A leucine lodged among acidic residues, near the start of a helix, marks the site of interest on a DUF2188 domain-containing protein from Kribbella. The site runs along that helix and onto the neighboring strands and loops, and the binder is a nanobody. All structures and outcomes here are computed, and none comes from an experiment.

The target sequence is MSTPALSDKTPRRPAPGSDLARGVPAEFVETYYVDGAWHSRRHDSRVPFASGDDELDQIALGSQVARWNRLPHIIRTASGDIAEVLYVS

The starting nanobody, numbered sequentially along the chain, is QVQLQESGGGLVQSGGSLRLSCAASRNIGSSGYLGWYRQAPGNQRELVASISSSDYPAYVDSVKGRFTISRDIAENTVYLQMNSLNPEDTAVYYCKGLIKEGGGLNVYWGKGTQVTVSS

Backbone model:
């Protein structure tokens, strides 16, 4: 339920510079940490579809949405590094 | 599917230590995310510590430096070493696992183990 205003309080995903070097898929669900909270977003949206304080709950929710949409799930550490990429089998 | 069983809780004096164990009912390998939660009376269950599939640990601020999460992949067991315990650590401690099955992560909870820290 994020607002569309990108210049205000809406959390944004970390800069993607290292993703290209790692061969990250172009279409995905991503779970990441910004400003004290965990978020999940789809690759084609800058705005997360879910956010929360609990790391494992947010990873689990991101996994459900990724599986539902048949997308890989990128899970990041709190520092922004890729911890895991789960591919749809 | 997978059952998670906690053990190692009990009564301990302030300043003491306990080690909690969370054993999985089958070989889960190195995959998955595992975490310890606690619920004190009158409070909501809260994440305390987690360990990723790459053995990357994370902790909430209130336990950093006192608690250590670790995993023994061969024994399918996750541990929480709790040192310098104080009465505010009193809670039921639960193990949670996000276990890779098929194309995603399935959620499992243990039944909990009581930790009581006396002053």
């Amino acid at each position: 339920m994020s607002t569309p205003a990108l210049s205000d309080k809406t959390p944004r995903r970390p800069a993607p510079g290292s993703d290209l070097a790692r061969g990250v898929p172009a279409e995905f669900v991503e779970t990441y940490y910004v400003d004290g909270a965990w978020h999940s977003r789809r690759h084609d949206s800058r705005v997360p579809f879910a956010s929360g304080d609990d790391e494992l709950d947010q990873i689990a929710l991101g996994s459900q949405v990724a599986r539902w949409n048949r997308l890989p799930h990128i899970i990041r550490t709190a520092s922004g590094d890729i911890a895991e990429v789960l591919y749809v089998s | 599917q997978v059952q998670l069983q906690e053990s190692g809780g009990g009564l301990v004096q302030s300043g003491g230590s306990l080690r909690l164990s969370c054993a999985a009912s089958r070989n889960i390998g190195s995959s998955g995310y595992l975490g310890w939660y606690r619920q004190a009376p009158g409070n909501q269950r809260e994440l305390v510590a987690s360990i990723s599939s790459s053995d990357y640990p994370a902790y909430v601020d209130s336990v950093k430096g006192r608690f250590t999460i670790s995993r023994d992949i061969a024994e399918n067991t996750v541990y929480l070493q709790m040192n310098s315990l104080n009465p505010e650590d009193t809670a039921v401690y639960y193990c949670k696992g996000l276990i890779k099955e098929g194309g995603g992560l399935n959620v499992y909870w243990g039944k909990g183990t009581q930790v009581t820290v006396s002053s």

At the outset, the binder's Y33 in CDR1 rests against target I59 and I75, while framework Y37 and CDR2's S50 and S53 hydrogen-bond to target D54, E55 and E84, respectively. CDR3 follows the helix from L56 to R67 and reaches L86 on a strand. Each mutant is compared with the best design so far, the reference, which begins as this one.

Is S53N, in CDR2, a neutral change as far as binding goes? No, it is predicted to be detrimental. Serine hydrogen-bonds to target E84, and although asparagine could in principle do likewise, the mutant has no reliable placement on the target. Its extra bulk may be the trouble.

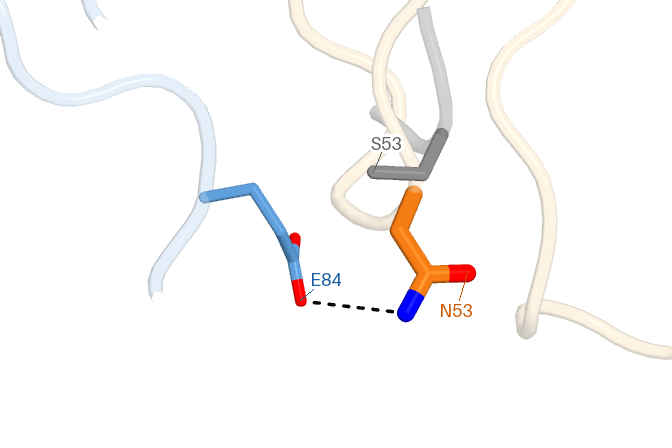
S53N beside target E84, with the old side chain gray, the new one orange and target residues blue. Only one of the repeated predictions is pictured each time, with dashes for its possible hydrogen bonds; only those that persist from model to model count as bonds in the text.

In which direction does K100W, in CDR3, push predicted binding? Upward, and this mutant becomes the reference. Both side chains lie against target L86, but a broad aromatic ring probably suits that hydrophobic surface better than lysine does. Elsewhere, binder Y33 gains a hydrogen bond to E55, and the backbones of S53 and S54 bond to E84. In exchange, binder L105 loses its bond to S63 and its contact with L86, and N106 lets go of R67.

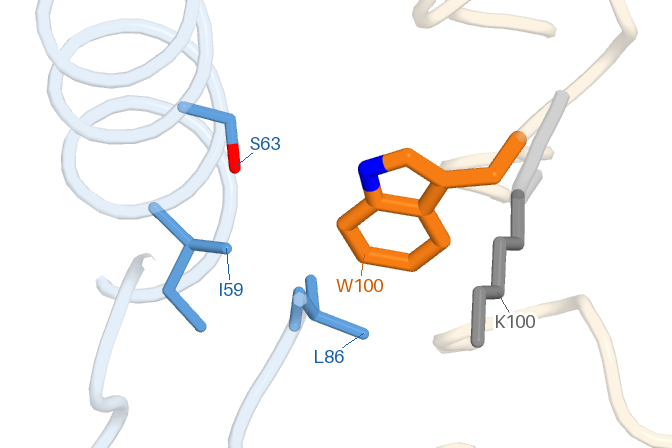
K100W with target I59, S63 and L86.

What consequence does Y33L+L34F+Y56W have for binding? It is predicted to become much weaker. In CDR1, leucine only grazes target L56 and I59, where tyrosine sat firmly and also bonded to E55, while position 34 stays marginal. In CDR2, Y56 lay on target T77 and A83 and bonded to D81, but tryptophan meets P11 and R12 in a shifted pose. Binder S54 also loses E84, and the blame cannot be divided among the mutations.

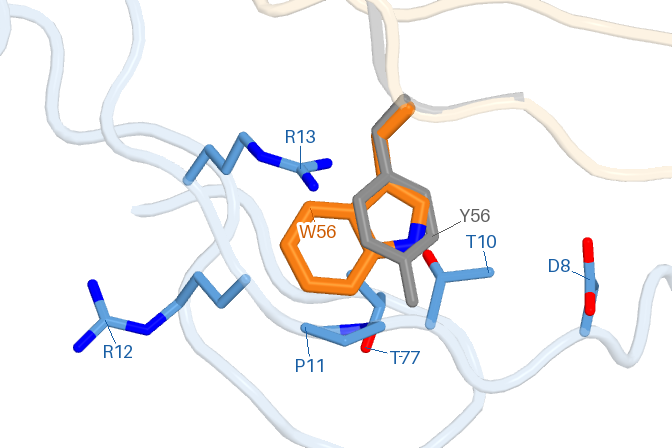
Y56W near target P11, R12 and T77, with the old binder overlaid on the new pose.

If you tried S54W+Y56F+W100S, what would you anticipate? The prediction is a decline. Tryptophan at 54 trades serine's hydrogen bonds to target E84 for packing along A83 to V85. Phenylalanine at 56 keeps A83 but has no hydroxyl for D81, and serine at 100 no longer reaches L86. The pose moves, and any of these losses could contribute.

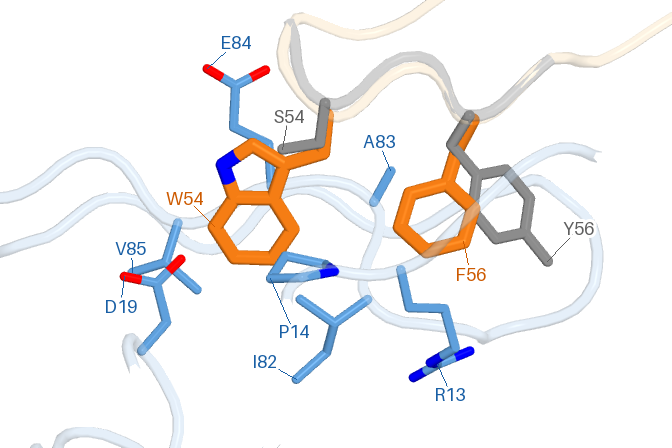
S54W and Y56F near target A83, E84 and V85, with the old binder overlaid on the new pose.

How would Y33F+S53E+G104I change the interaction? It is expected to weaken it. Phenylalanine keeps target I59 and I75 but loses the bond to E55. Glutamate at 53 gives up the backbone bond to E84, perhaps repelled by the like charge, and isoleucine at 104 in CDR3 only brushes Q64 and W68. The binder settles differently, picking up target L6 while its S50 loses the bond to E55.

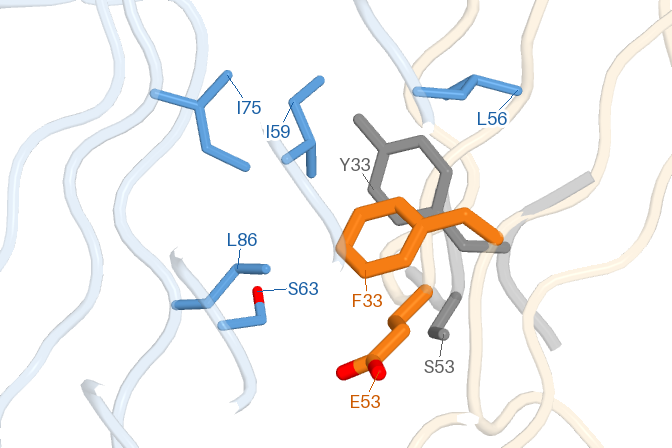
Y33F and S53E near target I59, I75 and L86, with the old binder overlaid on the new pose.

Is Y33F on its own neutral? No, the model finds it highly detrimental. The ring still meets target I59 and I75, but the E55 bond and L56 contact disappear, as does binder S53's backbone bond to E84. The hydroxyl may help seat the ring. The contacts do not explain why the previous mutant, which includes this mutation, suffers less.

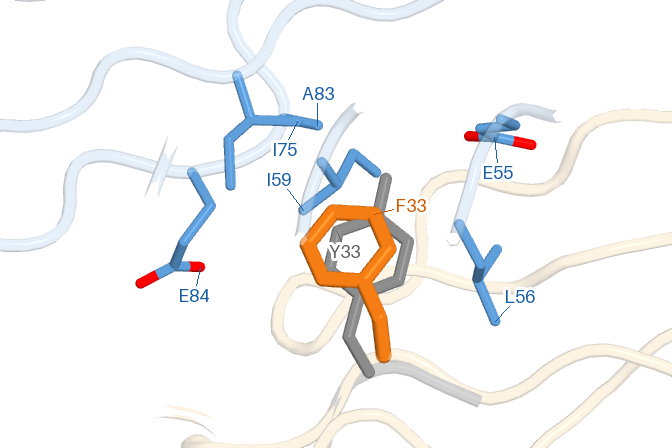
Y33F with target E55, L56, I59, I75 and E84.

Which way does S50A push predicted binding? Steeply downward. This CDR2 serine hydrogen-bonds to target E55, which alanine's methyl group cannot do, and no convincing complex emerges. A polar partner for that acid seems important in this reference.

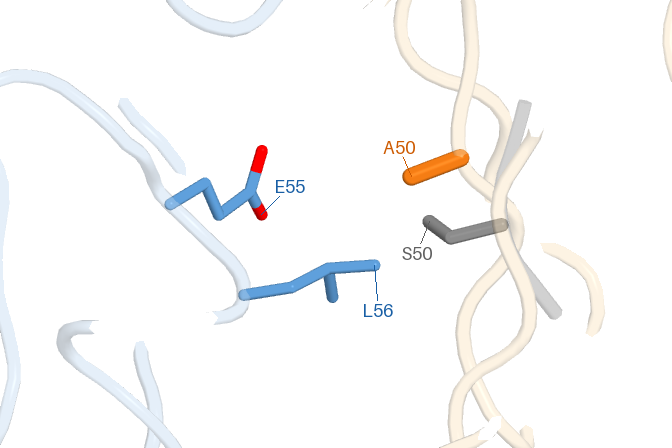
S50A beside target E55 and L56.

What does S53K+K96N+W100V do to binding? It becomes far weaker in the prediction, with no dependable pose. In the reference, K96 of CDR3 forms salt bridges with target D54 and D57, and neutral asparagine cannot replace that charge. Yet the mutant also lengthens residue 53 beside E84 and removes the ring over L86, so the cause remains open.

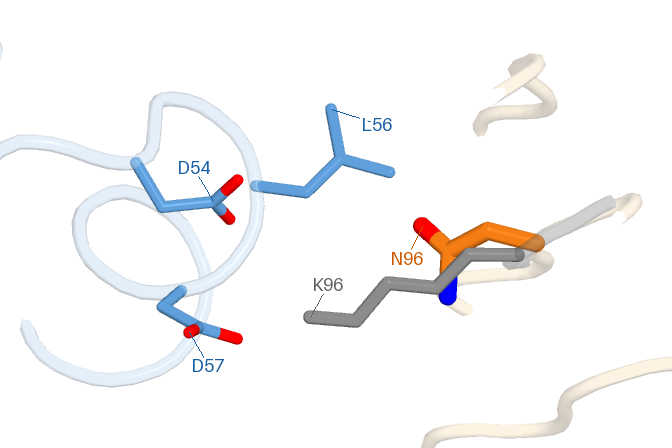
K96N near target D54, L56 and D57, with the mutant overlaid on the earlier pose.

What would you anticipate from Y56S? A decline is predicted. Tyrosine covers target T77 and A83 and carries its hydroxyl out to D81, whereas serine makes no lasting contact. A hydroxyl is apparently of little use here without the ring's reach.

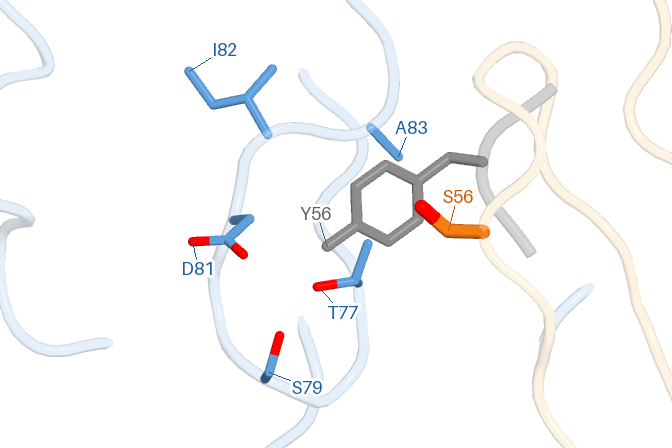
Y56S with target T77, D81 and A83.

How would S53H change the interaction? In the model, it weakens it. Histidine leans on target E84 and L86, but the backbone hydrogen bond to E84 is gone. The added packing seems a poor trade for the main chain's close approach.

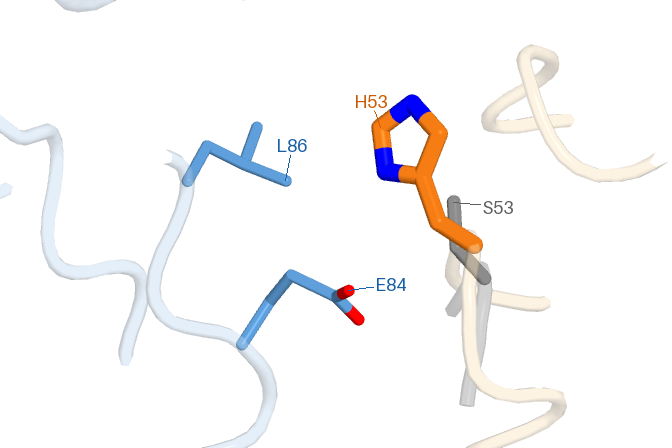
S53H with target E84 and L86.

Is S54D+L98F+G104P a neutral change? No, it is predicted to be very harmful, and the pose becomes uncertain. Aspartate brings a negative charge to where serine bonded to target E84. Phenylalanine may crowd the helix surface of L56, I59 and A60 that CDR3's L98 covered, and proline restricts a flexible backbone near R67. Any of these could be responsible.

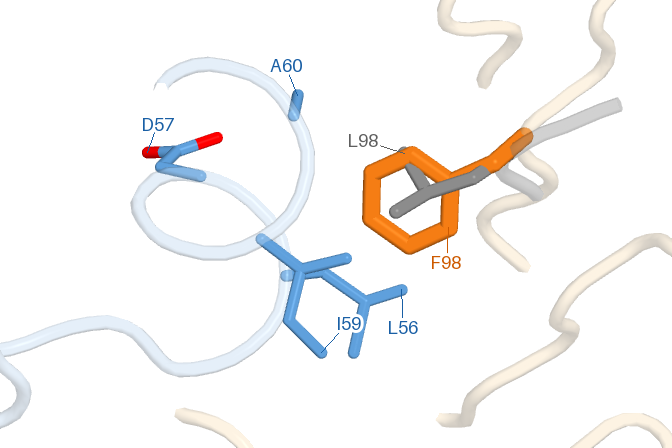
L98F near target L56, I59 and A60, with the mutant overlaid on the earlier pose.

In which direction does S53D move predicted binding? Sharply downward, leaving no trustworthy pose. Serine's backbone bonded to target E84, and aspartate would put one acid beside another. Repulsion plausibly adds to a problem of size, since asparagine and histidine also fare poorly here.

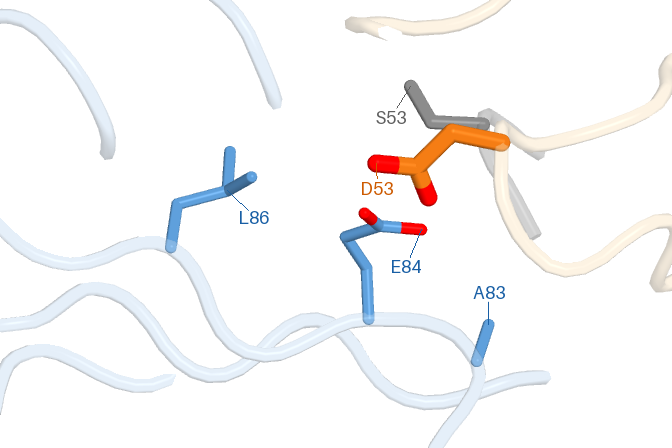
S53D near target A83, E84 and L86, with the mutant overlaid on the earlier pose.

What consequence does S52Y have? Modelled binding becomes much weaker. This CDR2 serine only skims target A83 and E84, yet with tyrosine the binder finds no clear placement. A light contact need not mean spare room, and the ring probably cannot fit against the strand.

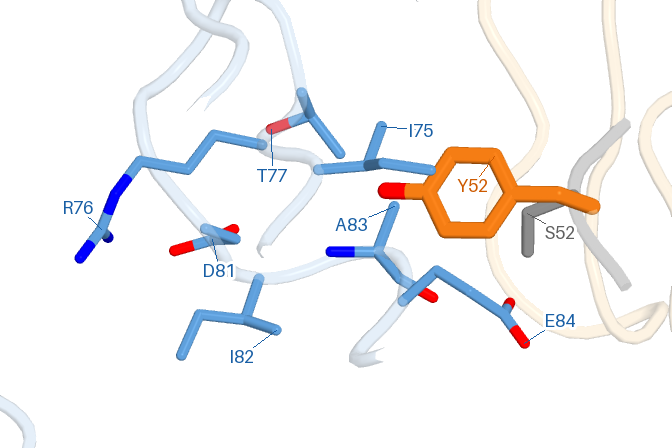
S52Y amid target I75, T77, A83 and E84.

If you tried L34V+S53A+L105I, what would you expect? The prediction is an improvement, and all three mutations enter the reference. Valine at 34, like leucine, hardly reaches target L56. Alanine at 53 preserves the backbone bond to E84, which needs no hydroxyl, and isoleucine at 105 adds Q64 to leucine's contact with A60. Binder S52 now presses on E84, and W100 on S63. The fit looks closer, though no single mutation can claim the credit.

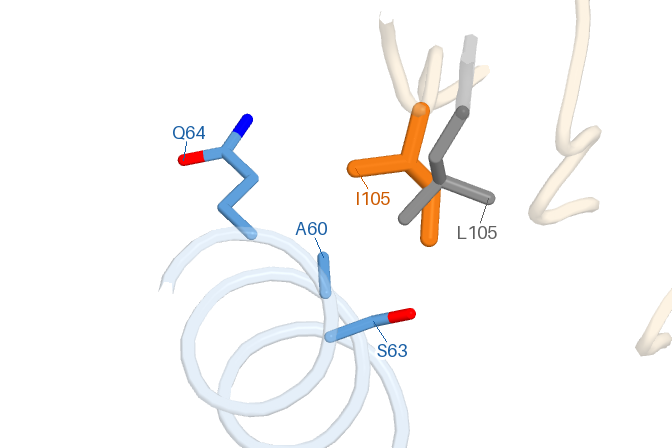
L105I with target A60, S63 and Q64.

How would L98V change the interaction? It is predicted to strengthen it, so this mutant is the new reference. Valine keeps target L56 and A60 while giving up I59, and binder I105 gains contact with R67. The shorter side chain may let CDR3 settle more comfortably along the helix.

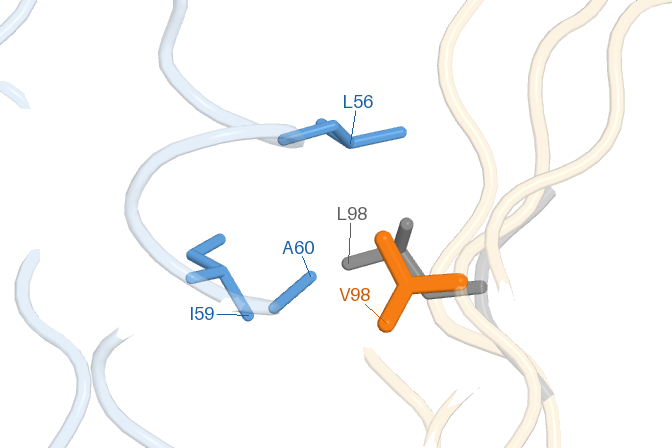
L98V with target L56, I59 and A60.

Is Y56R+V98L+I105L neutral for binding? No, the computed loss is large. Arginine keeps target T77 and forms a salt bridge with D81, but loses A83, as does binder S52. Leucine at 98 regains I59, while leucine at 105 retains only A60, dropping S63, Q64 and R67. The new salt bridge does not rescue a mutant that also undoes earlier changes.

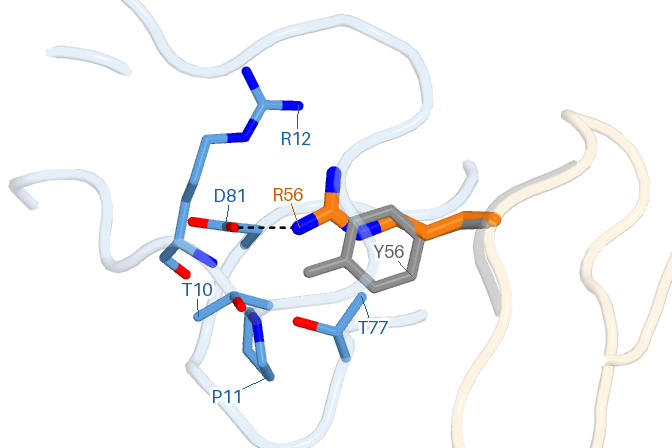
Y56R near target T77 and D81, with the old binder overlaid on the new pose.

Which way does Y33V+A53Y+V107I push predicted binding? Far downward. Valine at 33 holds target L56 but falls short of I59 and I75. Tyrosine at 53 lies against E84 and L86 without the backbone bond, much as histidine did, and binder S52 loses A83. Isoleucine at 107 in CDR3 firms up a contact with A60, apparently too little to compensate.

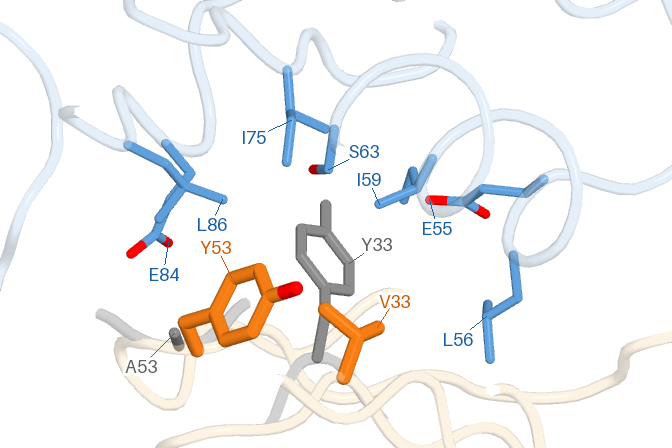
Y33V and A53Y with target L56, I59, I75, E84 and L86.

What does V98A do to binding? It is predicted to become much weaker. Alanine still meets target L56 but loses A60, and binder I105 slips off R67. Valine seems to fill a space that leucine overfills and alanine leaves partly empty.

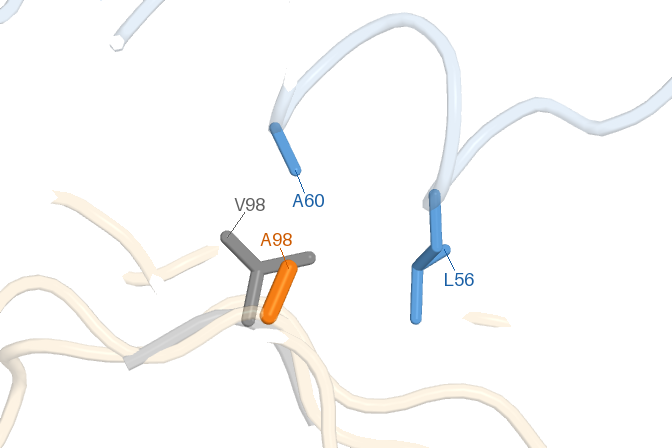
V98A with target L56 and A60.

The best design overall carries L34V+S53A+L98V+K100W+L105I. Its predicted binding is far better than the start's, and its interface is modelled with confidence.

Its sequence is QVQLQESGGGLVQSGGSLRLSCAASRNIGSSGYVGWYRQAPGNQRELVASISASDYPAYVDSVKGRFTISRDIAENTVYLQMNSLNPEDTAVYYCKGVIWEGGGINVYWGKGTQVTVSS

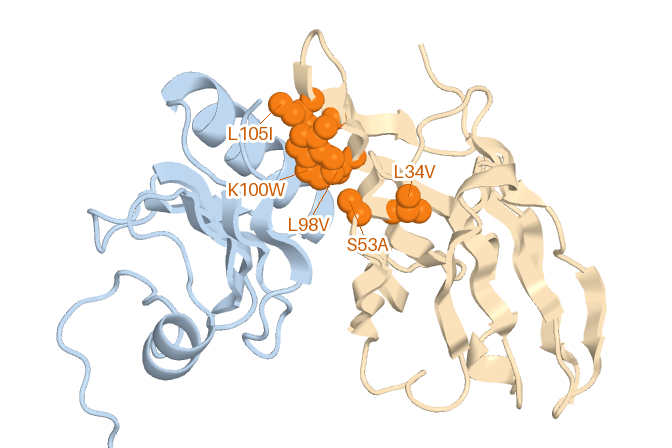
The whole final complex, with the target pale blue, the binder pale orange and side chains that differ from the start as orange spheres.

What, then, does this target want from a binder? Along its helix and adjoining strands, the predictions favor hydrophobic side chains of well-matched size: tyrosine at 33 over L56, I59 and I75, valine at 98 on L56 and A60, and tryptophan at 100 spanning I59, S63, I75 and L86. Isoleucine at 105 covers A60, S63, Q64 and R67, though it is never tested alone.

For the target's acids, the favored design supplies binder Y37 to D54, K96 to D54 and D57, and Y56 to D81. Small residues at 52 to 54 let CDR2 hydrogen-bond to A83 and E84, partly through its backbone. Binder S50 and the hydroxyl of Y33 are worth keeping, even though their bonds to E55 are not seen in the final model. The predictions argue against bulk at 52 or 53, negative charge beside target E84, loss of either tyrosine at 33 or 56, and trimming position 98 below valine.